Client: The target is a Cro/Cl family transcriptional regulator: MQIVLYQLRKQNDISQEKMADVIGKTSVSYRNKELGRTDFSSSEMFKIANFFHKSISEIFIDNTTQSVN

The starting nanobody, numbered sequentially along its chain, is: QVQLVESGGGLVQAGGSLRLSCAVSGRTVSTYVMGWFRQAPGKEREFVATIFPGDGFTLYADSVKGRFTISRDTAKNMVFLQMNSLKIEDTALYYCAVEDDSVPGEFGDDKGYAYWGQGTQVTVSS

Co-folded model of the target and the binder:
């Protein structure tokens, strides 16, 4: 799960639909990426980073350190 | 098919503790968003707790934070709700739910969950 991204979105009261619009995907696709089921592309990560005015490393965590089953 | 079966409900005195269990089949509890909800008579169903896939990040409704703990056992494919310091207002039918990866919805909202158990009754008496 992209926990920092989730927390940023919730702290700013932003919907999954709005974030999906930012990356040009469906709400379901965004939801699955935020949960860590599928990866964000480099392009999508840059769009999100620009949207929050932060660097990619401030928002996205390495999924290899998560307990993914 | 996806099935959820809650157990562990019952009658308990205020200030007491109770542990709810949810046996899940058709979905792996460590790879899907799992939640607990409750519905008191005459009220809308309300969010209680969520456990996220992977690292097991958790969310709680303000009304239960610090008293309730959601957890899971991946080997047994079960989800639990440990309820401590129970209050009369915690009396409700408690539901376990699992999300569907093809349906949109927020994780603290019942619209984010596609499959539900039948519920287990928790009654807190004075």

Consultant: All structures and binding effects here are computed predictions, not experimental measurements.

Client: For the first step, is the binder with S30->E, Y32->A, G54->S and S102->T predicted to improve on the starting sequence?

Consultant: No, it is a large setback, with no reliable binding pose. In the parent sequence, binder Y32 only grazes target R37, binder S102 grazes target V28, and the other two make no lasting contact. Such light contacts do not explain the loss.

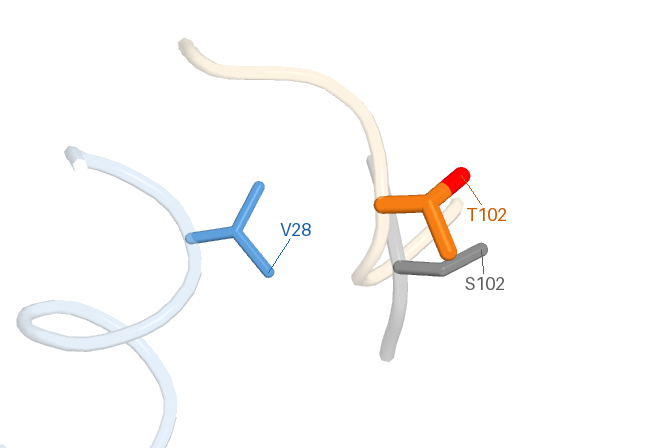
Binder S102->T beside target V28, with the old side chain gray, the new one orange and the target blue. Dashes in these pictures mark polar contacts in a single prediction; the text follows the consensus of the predictions, so the two can differ.

Client: Would G108->D hurt the binder's grip?

Consultant: No, it is predicted to improve it, and D108 joins the parent sequence. The glycine in this CDR3 position has no steady partner, whereas aspartate forms a salt bridge with target K10. That added charge pairing probably accounts for the gain.

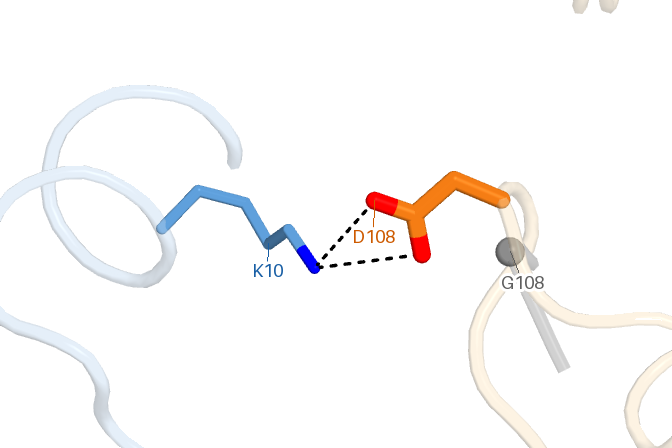
Binder G108->D with target K10.

Client: Is it true that E106->G would leave binding unaffected?

Consultant: No, predicted binding drops sharply. Binder E106, in CDR3, forms salt bridges with target R9 and K10 and rests against target Q16. Glycine offers neither charge nor reach, and no convincing complex emerges. As the only substitution here, it suggests that the glutamate is an anchor.

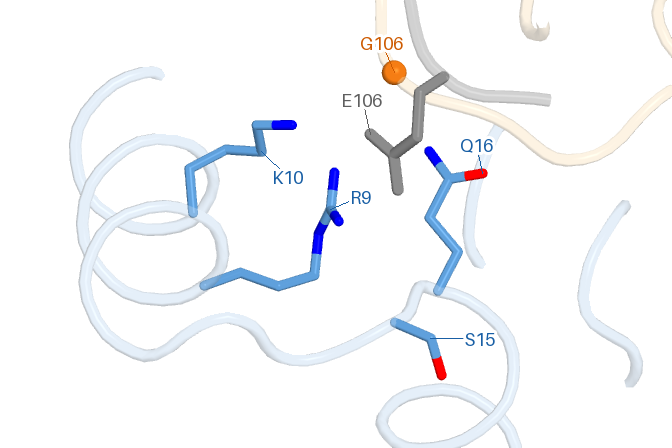
Binder E106->G with target R9, K10 and Q16.

Client: Is the combination of V33->F, S102->N, E106->I and G112->T expected to beat the parent sequence?

Consultant: No, it fares far worse and cannot be placed reliably. Isoleucine cannot replace the salt bridges of binder E106, which may be reason enough. Larger side chains could also disturb binder V33, against target L35, and G112, whose backbone hydrogen-bonds to target R31.

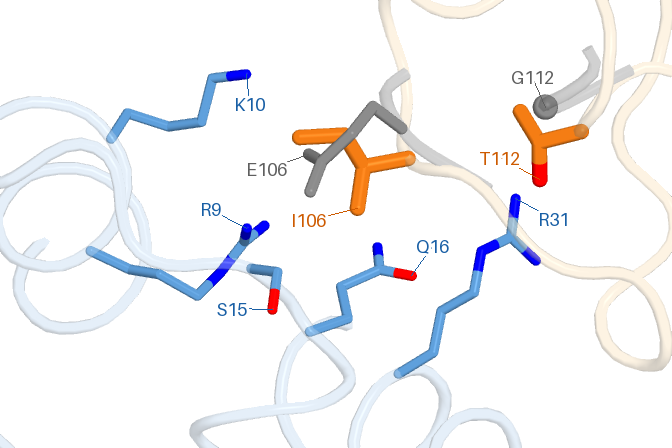
Binder E106->I and G112->T, laid onto the earlier pose, with target R9, K10, Q16 and R31.

Client: Would Y32->F with D55->R weaken the hold on the target?

Consultant: No, the modelled hold improves, and both are carried forward. Binder position 32, in CDR1, brushes target R37 with either ring. In CDR2, D55 brushes target N63, while its replacement has no steady partner. These contacts leave the gain unexplained, and neither substitution can be credited alone.

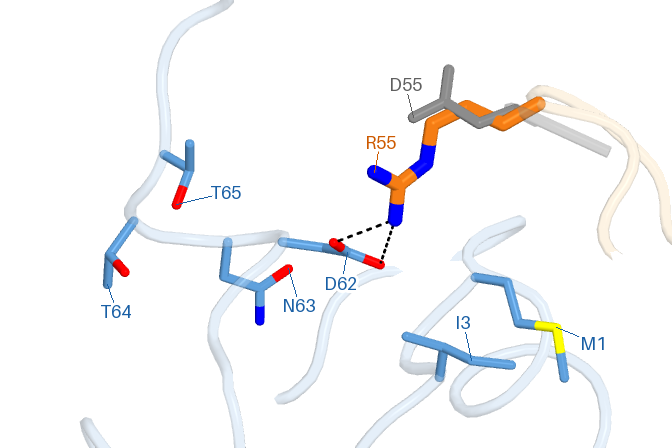
Binder D55->R with target M1, I3, N63 and T64.

Client: Would binding be unchanged by T31->R and F57->G?

Consultant: Yes, essentially unchanged in the prediction, so the parent sequence stays. Binder position 31 keeps its hydrogen bond to target R37, plausibly because that bond uses the backbone. Binder F57's packing against target I3 disappears, as does a backbone bond from binder V103 to target R31, at no evident net cost.

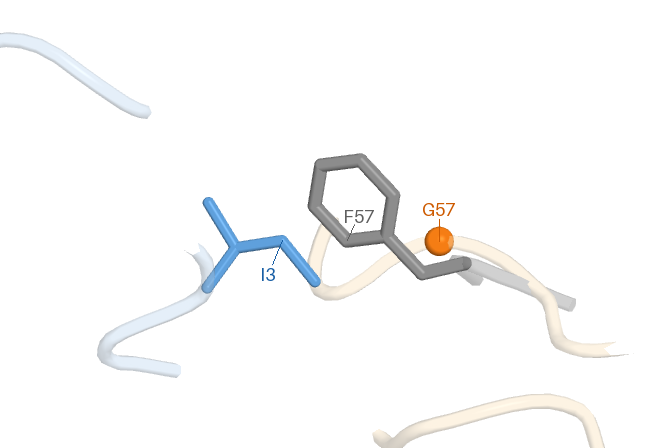
Binder F57->G with target I3.

Client: Do the predictions make F52->L with G112->F an improvement?

Consultant: No, a large step backward, without a dependable pose. Binder F52 lies against target M1 and L35, and leucine may cover that hydrophobic patch differently. A bulky ring at binder 112 may also disrupt the backbone bond to target R31. Either could be responsible.

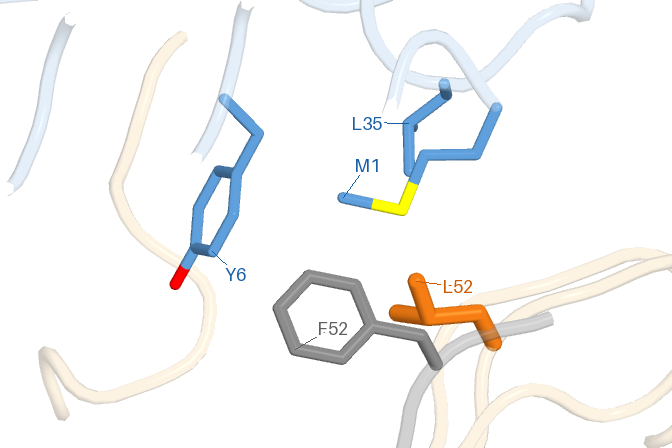
Binder F52->L with target M1, Y6 and L35.

Client: Would F57->L and D108->W loosen the binder's grip?

Consultant: Yes, predicted binding is much weaker, and the pose is uncertain. Binder F57 contacts target I3, but an earlier variant tolerates losing that ring. Suspicion therefore leans toward tryptophan, which gives up the salt bridge to target K10 and adds considerable bulk.

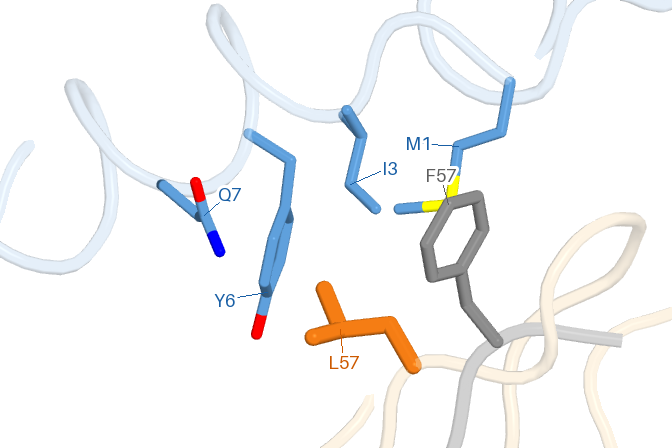
Binder F57->L with target M1, I3, Y6 and Q7.

Client: Is binding indifferent to F32->V, S102->T, G105->P and D108->A together?

Consultant: No, it is expected to fall steeply, and no trustworthy pose remains. The backbone of binder G105 hydrogen-bonds to target Q16 and R31. Proline restricts backbone shape and lacks an amide hydrogen, so it may spoil that arrangement. Alanine also removes the charge facing target K10, so the causes cannot be separated.

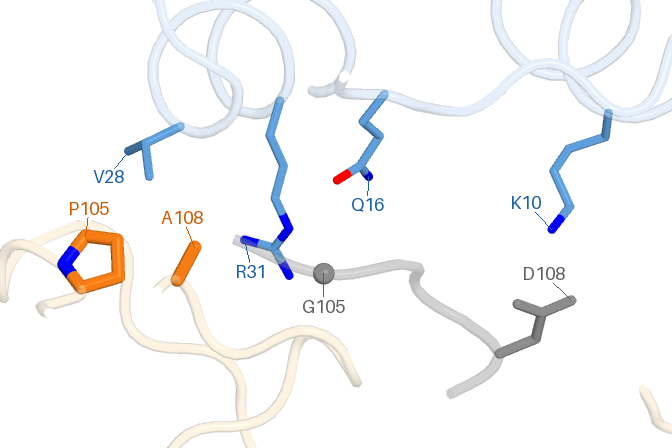
Binder G105->P and D108->A, laid onto the earlier pose, with target K10, Q16, V28 and R31.

Client: Is a variant with T31->E, P53->I, G105->E and E106->H predicted to do better than the parent sequence?

Consultant: No, far worse, with no settled placement. It alters binder P53, which sits against target L35, and both CDR3 residues that meet target Q16. Histidine is a poor stand-in for an acid beside target R9 and K10, consistent with the earlier losses at binder 106, though the other substitutions may contribute.

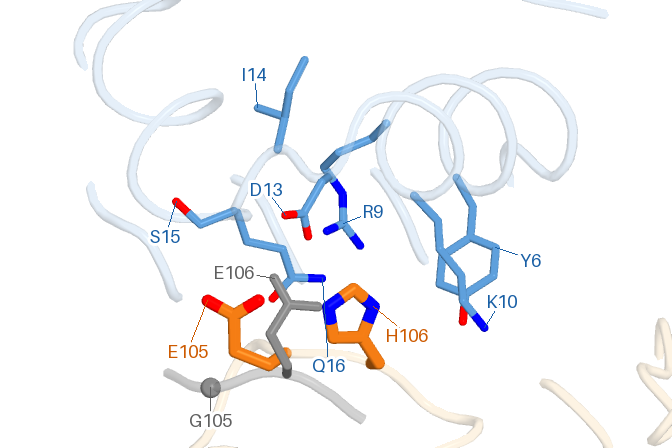
Binder E106->H and G105->E with target Y6, R9, K10 and Q16.

Client: Would F52->M and F107->Y hurt binding?

Consultant: No, computed binding improves, and both enter the parent sequence. Binder Y107 keeps the phenylalanine's packing against target Y6, R31 and L35, adds target M1 and E34, and hydrogen-bonds to E34. Binder M52 retains target M1 but leaves L35. Target R31 loses its packing with binder E99 and its backbone bonds with V103 and G112. The new hydroxyl plausibly outweighs those losses, although this step does not isolate it.

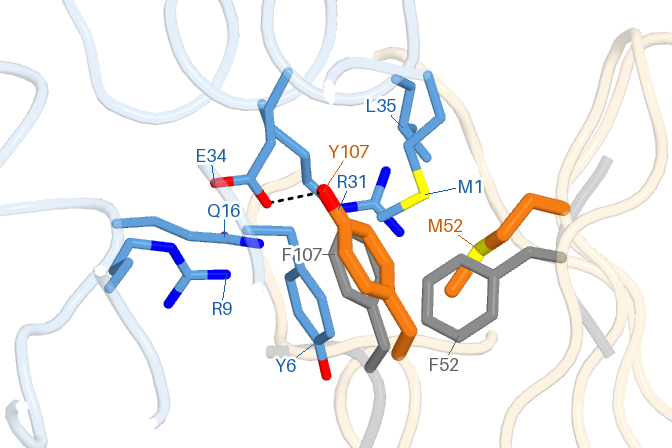
Binder F107->Y and F52->M with target M1, Y6, R31, E34 and L35.

Client: Is it true that F32->S, E99->D, D101->P and V103->T would make no difference?

Consultant: No, predicted binding rises, and all four are kept. The shorter binder D99 preserves salt bridges to target R31 and R37 and now also packs against R31. Binder T103 gains packing and a backbone bond with that same arginine, and G112 regains its bond there. Binder P101 maintains the backbone bond to target N32, while binder S32 still only skims target R37.

A closer fit around target R31 may be the benefit. It comes despite binder D108 losing its salt bridge to target K10, and binder R27 approaching the like-charged target R37.

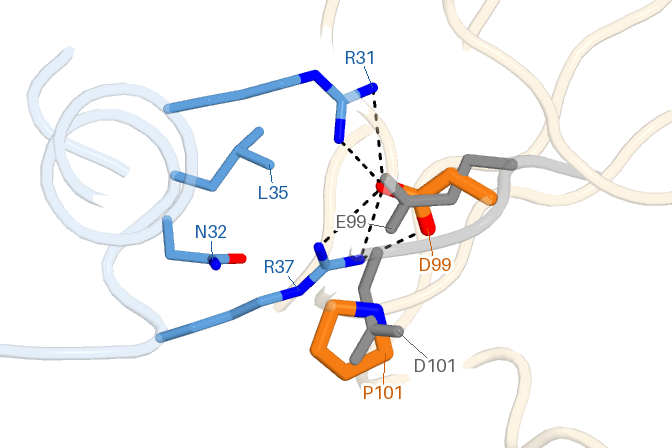
Binder E99->D and D101->P with target R31, N32, L35 and R37.

Client: Should we expect an improvement from P104->D, G105->I, Y107->H and D108->G?

Consultant: No, the prediction is far worse, and the binder shifts position. Binder P104 rests on target V28, whereas D104 pairs with target R9 and K10 but sits near the negative E34. Binder I105 loses the glycine's backbone bonds, H107 loses target R31, E34 and L35, and G108 has no stable contact. New salt bridges apparently cannot make up for the disrupted fit.

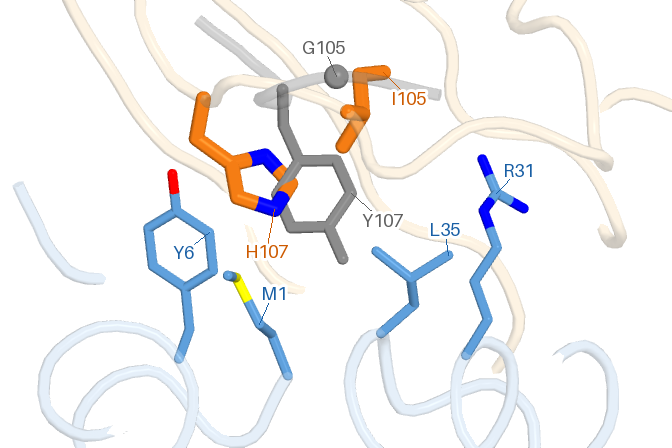
Binder Y107->H and G105->I, with the old binder laid onto the new pose, beside target M1, Y6, R31 and L35.

Client: Would R55->W cost the binder any grip?

Consultant: No, modelled binding holds steady, and the parent sequence keeps arginine. Binder R55 by now lies against target T64, while tryptophan lies against target Q66. Trading one loop contact for another with such different side chains suggests a tolerant position.

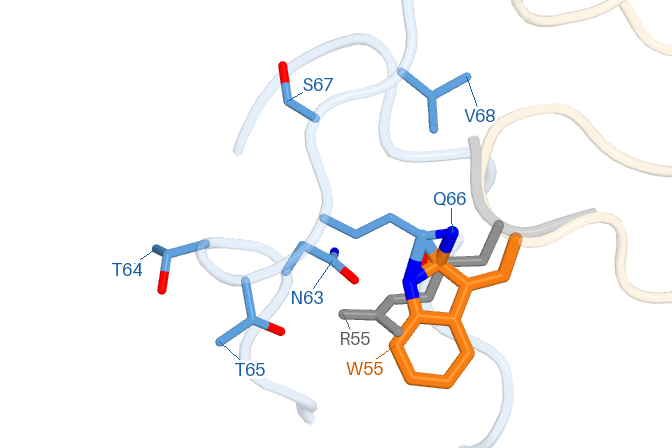
Binder R55->W with target residues N63 through V68.

Client: Would D99->N and Y107->G leave binding as it is?

Consultant: No, it is predicted to drop greatly, leaving no credible pose. Asparagine removes the charge that pairs with target R31 and R37, and glycine removes the ring that contacts target M1, Y6, R31, E34 and L35. Both losses look costly, but their shares are unknown.

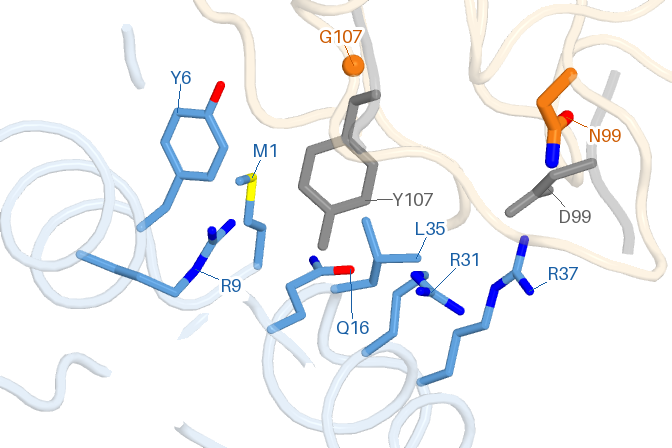
Binder Y107->G and D99->N with target M1, Y6, R31, L35 and R37.

Client: Are F57->I, P101->G, E106->D and G112->A predicted to improve on the parent sequence?

Consultant: No, they are a step backward. Binder D106 keeps the salt bridges to target R9 and K10 but no longer packs against Q16. Binder I57 holds target I3 while losing M1 and Y6. Binder G101 keeps its backbone bond, but target R31 loses its bond with binder 112 and its packing with T103. Retaining the acid may explain why the decline is milder than in other variants at 106.

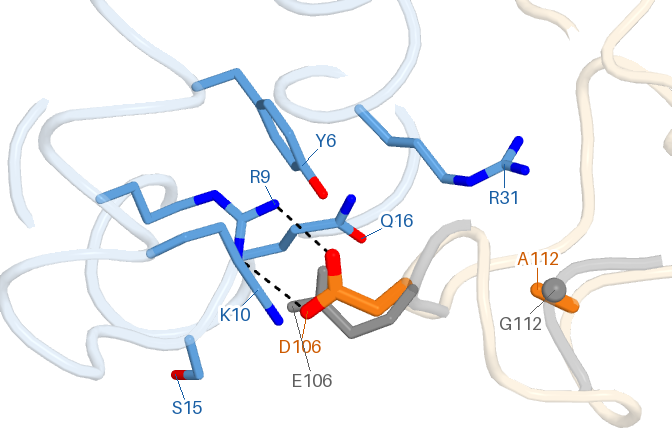
Binder E106->D and G112->A with target R9, K10, Q16 and R31.

Client: Which design comes out best overall?

Consultant: The one carrying Y32->S, F52->M, D55->R, E99->D, D101->P, V103->T, F107->Y and G108->D. It is predicted to be far better than the start, with a confidently modelled interface: QVQLVESGGGLVQAGGSLRLSCAVSGRTVSTSVMGWFRQAPGKEREFVATIMPGRGFTLYADSVKGRFTISRDTAKNMVFLQMNSLKIEDTALYYCAVDDPSTPGEYDDDKGYAYWGQGTQVTVSS

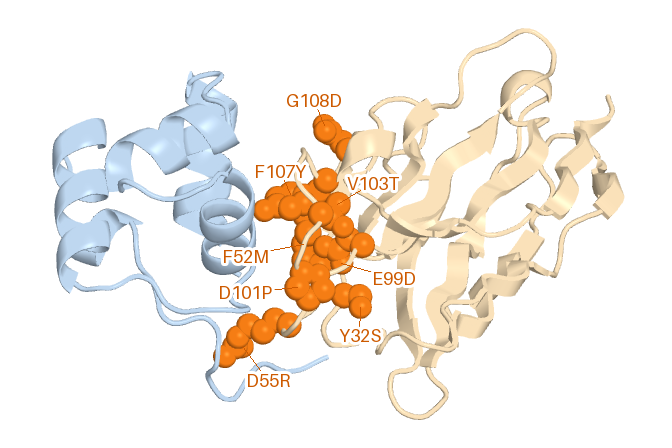
The final complex, with the target pale blue, the binder pale orange and side chains that differ from the start as orange spheres.

Client: What does this target want from a binder?

Consultant: The predictions favor a CDR3 that meets the target's positive charges with acids: glutamate at binder 106 for target R9 and K10, and aspartate at 99 for target R31 and R37. Aspartate at 108 helps when introduced, although its salt bridge does not persist. They also favor an aromatic ring at binder 107, with tyrosine reaching target E34, and glycines at 105 and 112, whose backbones bond to target R31. Binder P101 and T103 fit this loop, though their support comes from a combined step.

Around that core, hydrophobic binder residues V33, M52, P53, F57 and L59 cover target M1, I3, Y6 and L35, while binder 55 appears open to variation. The predictions argue against removing the acid at 106 and, less directly, against neutralizing 99, stripping the ring from 107 or adding bulk at 105, 108 or 112.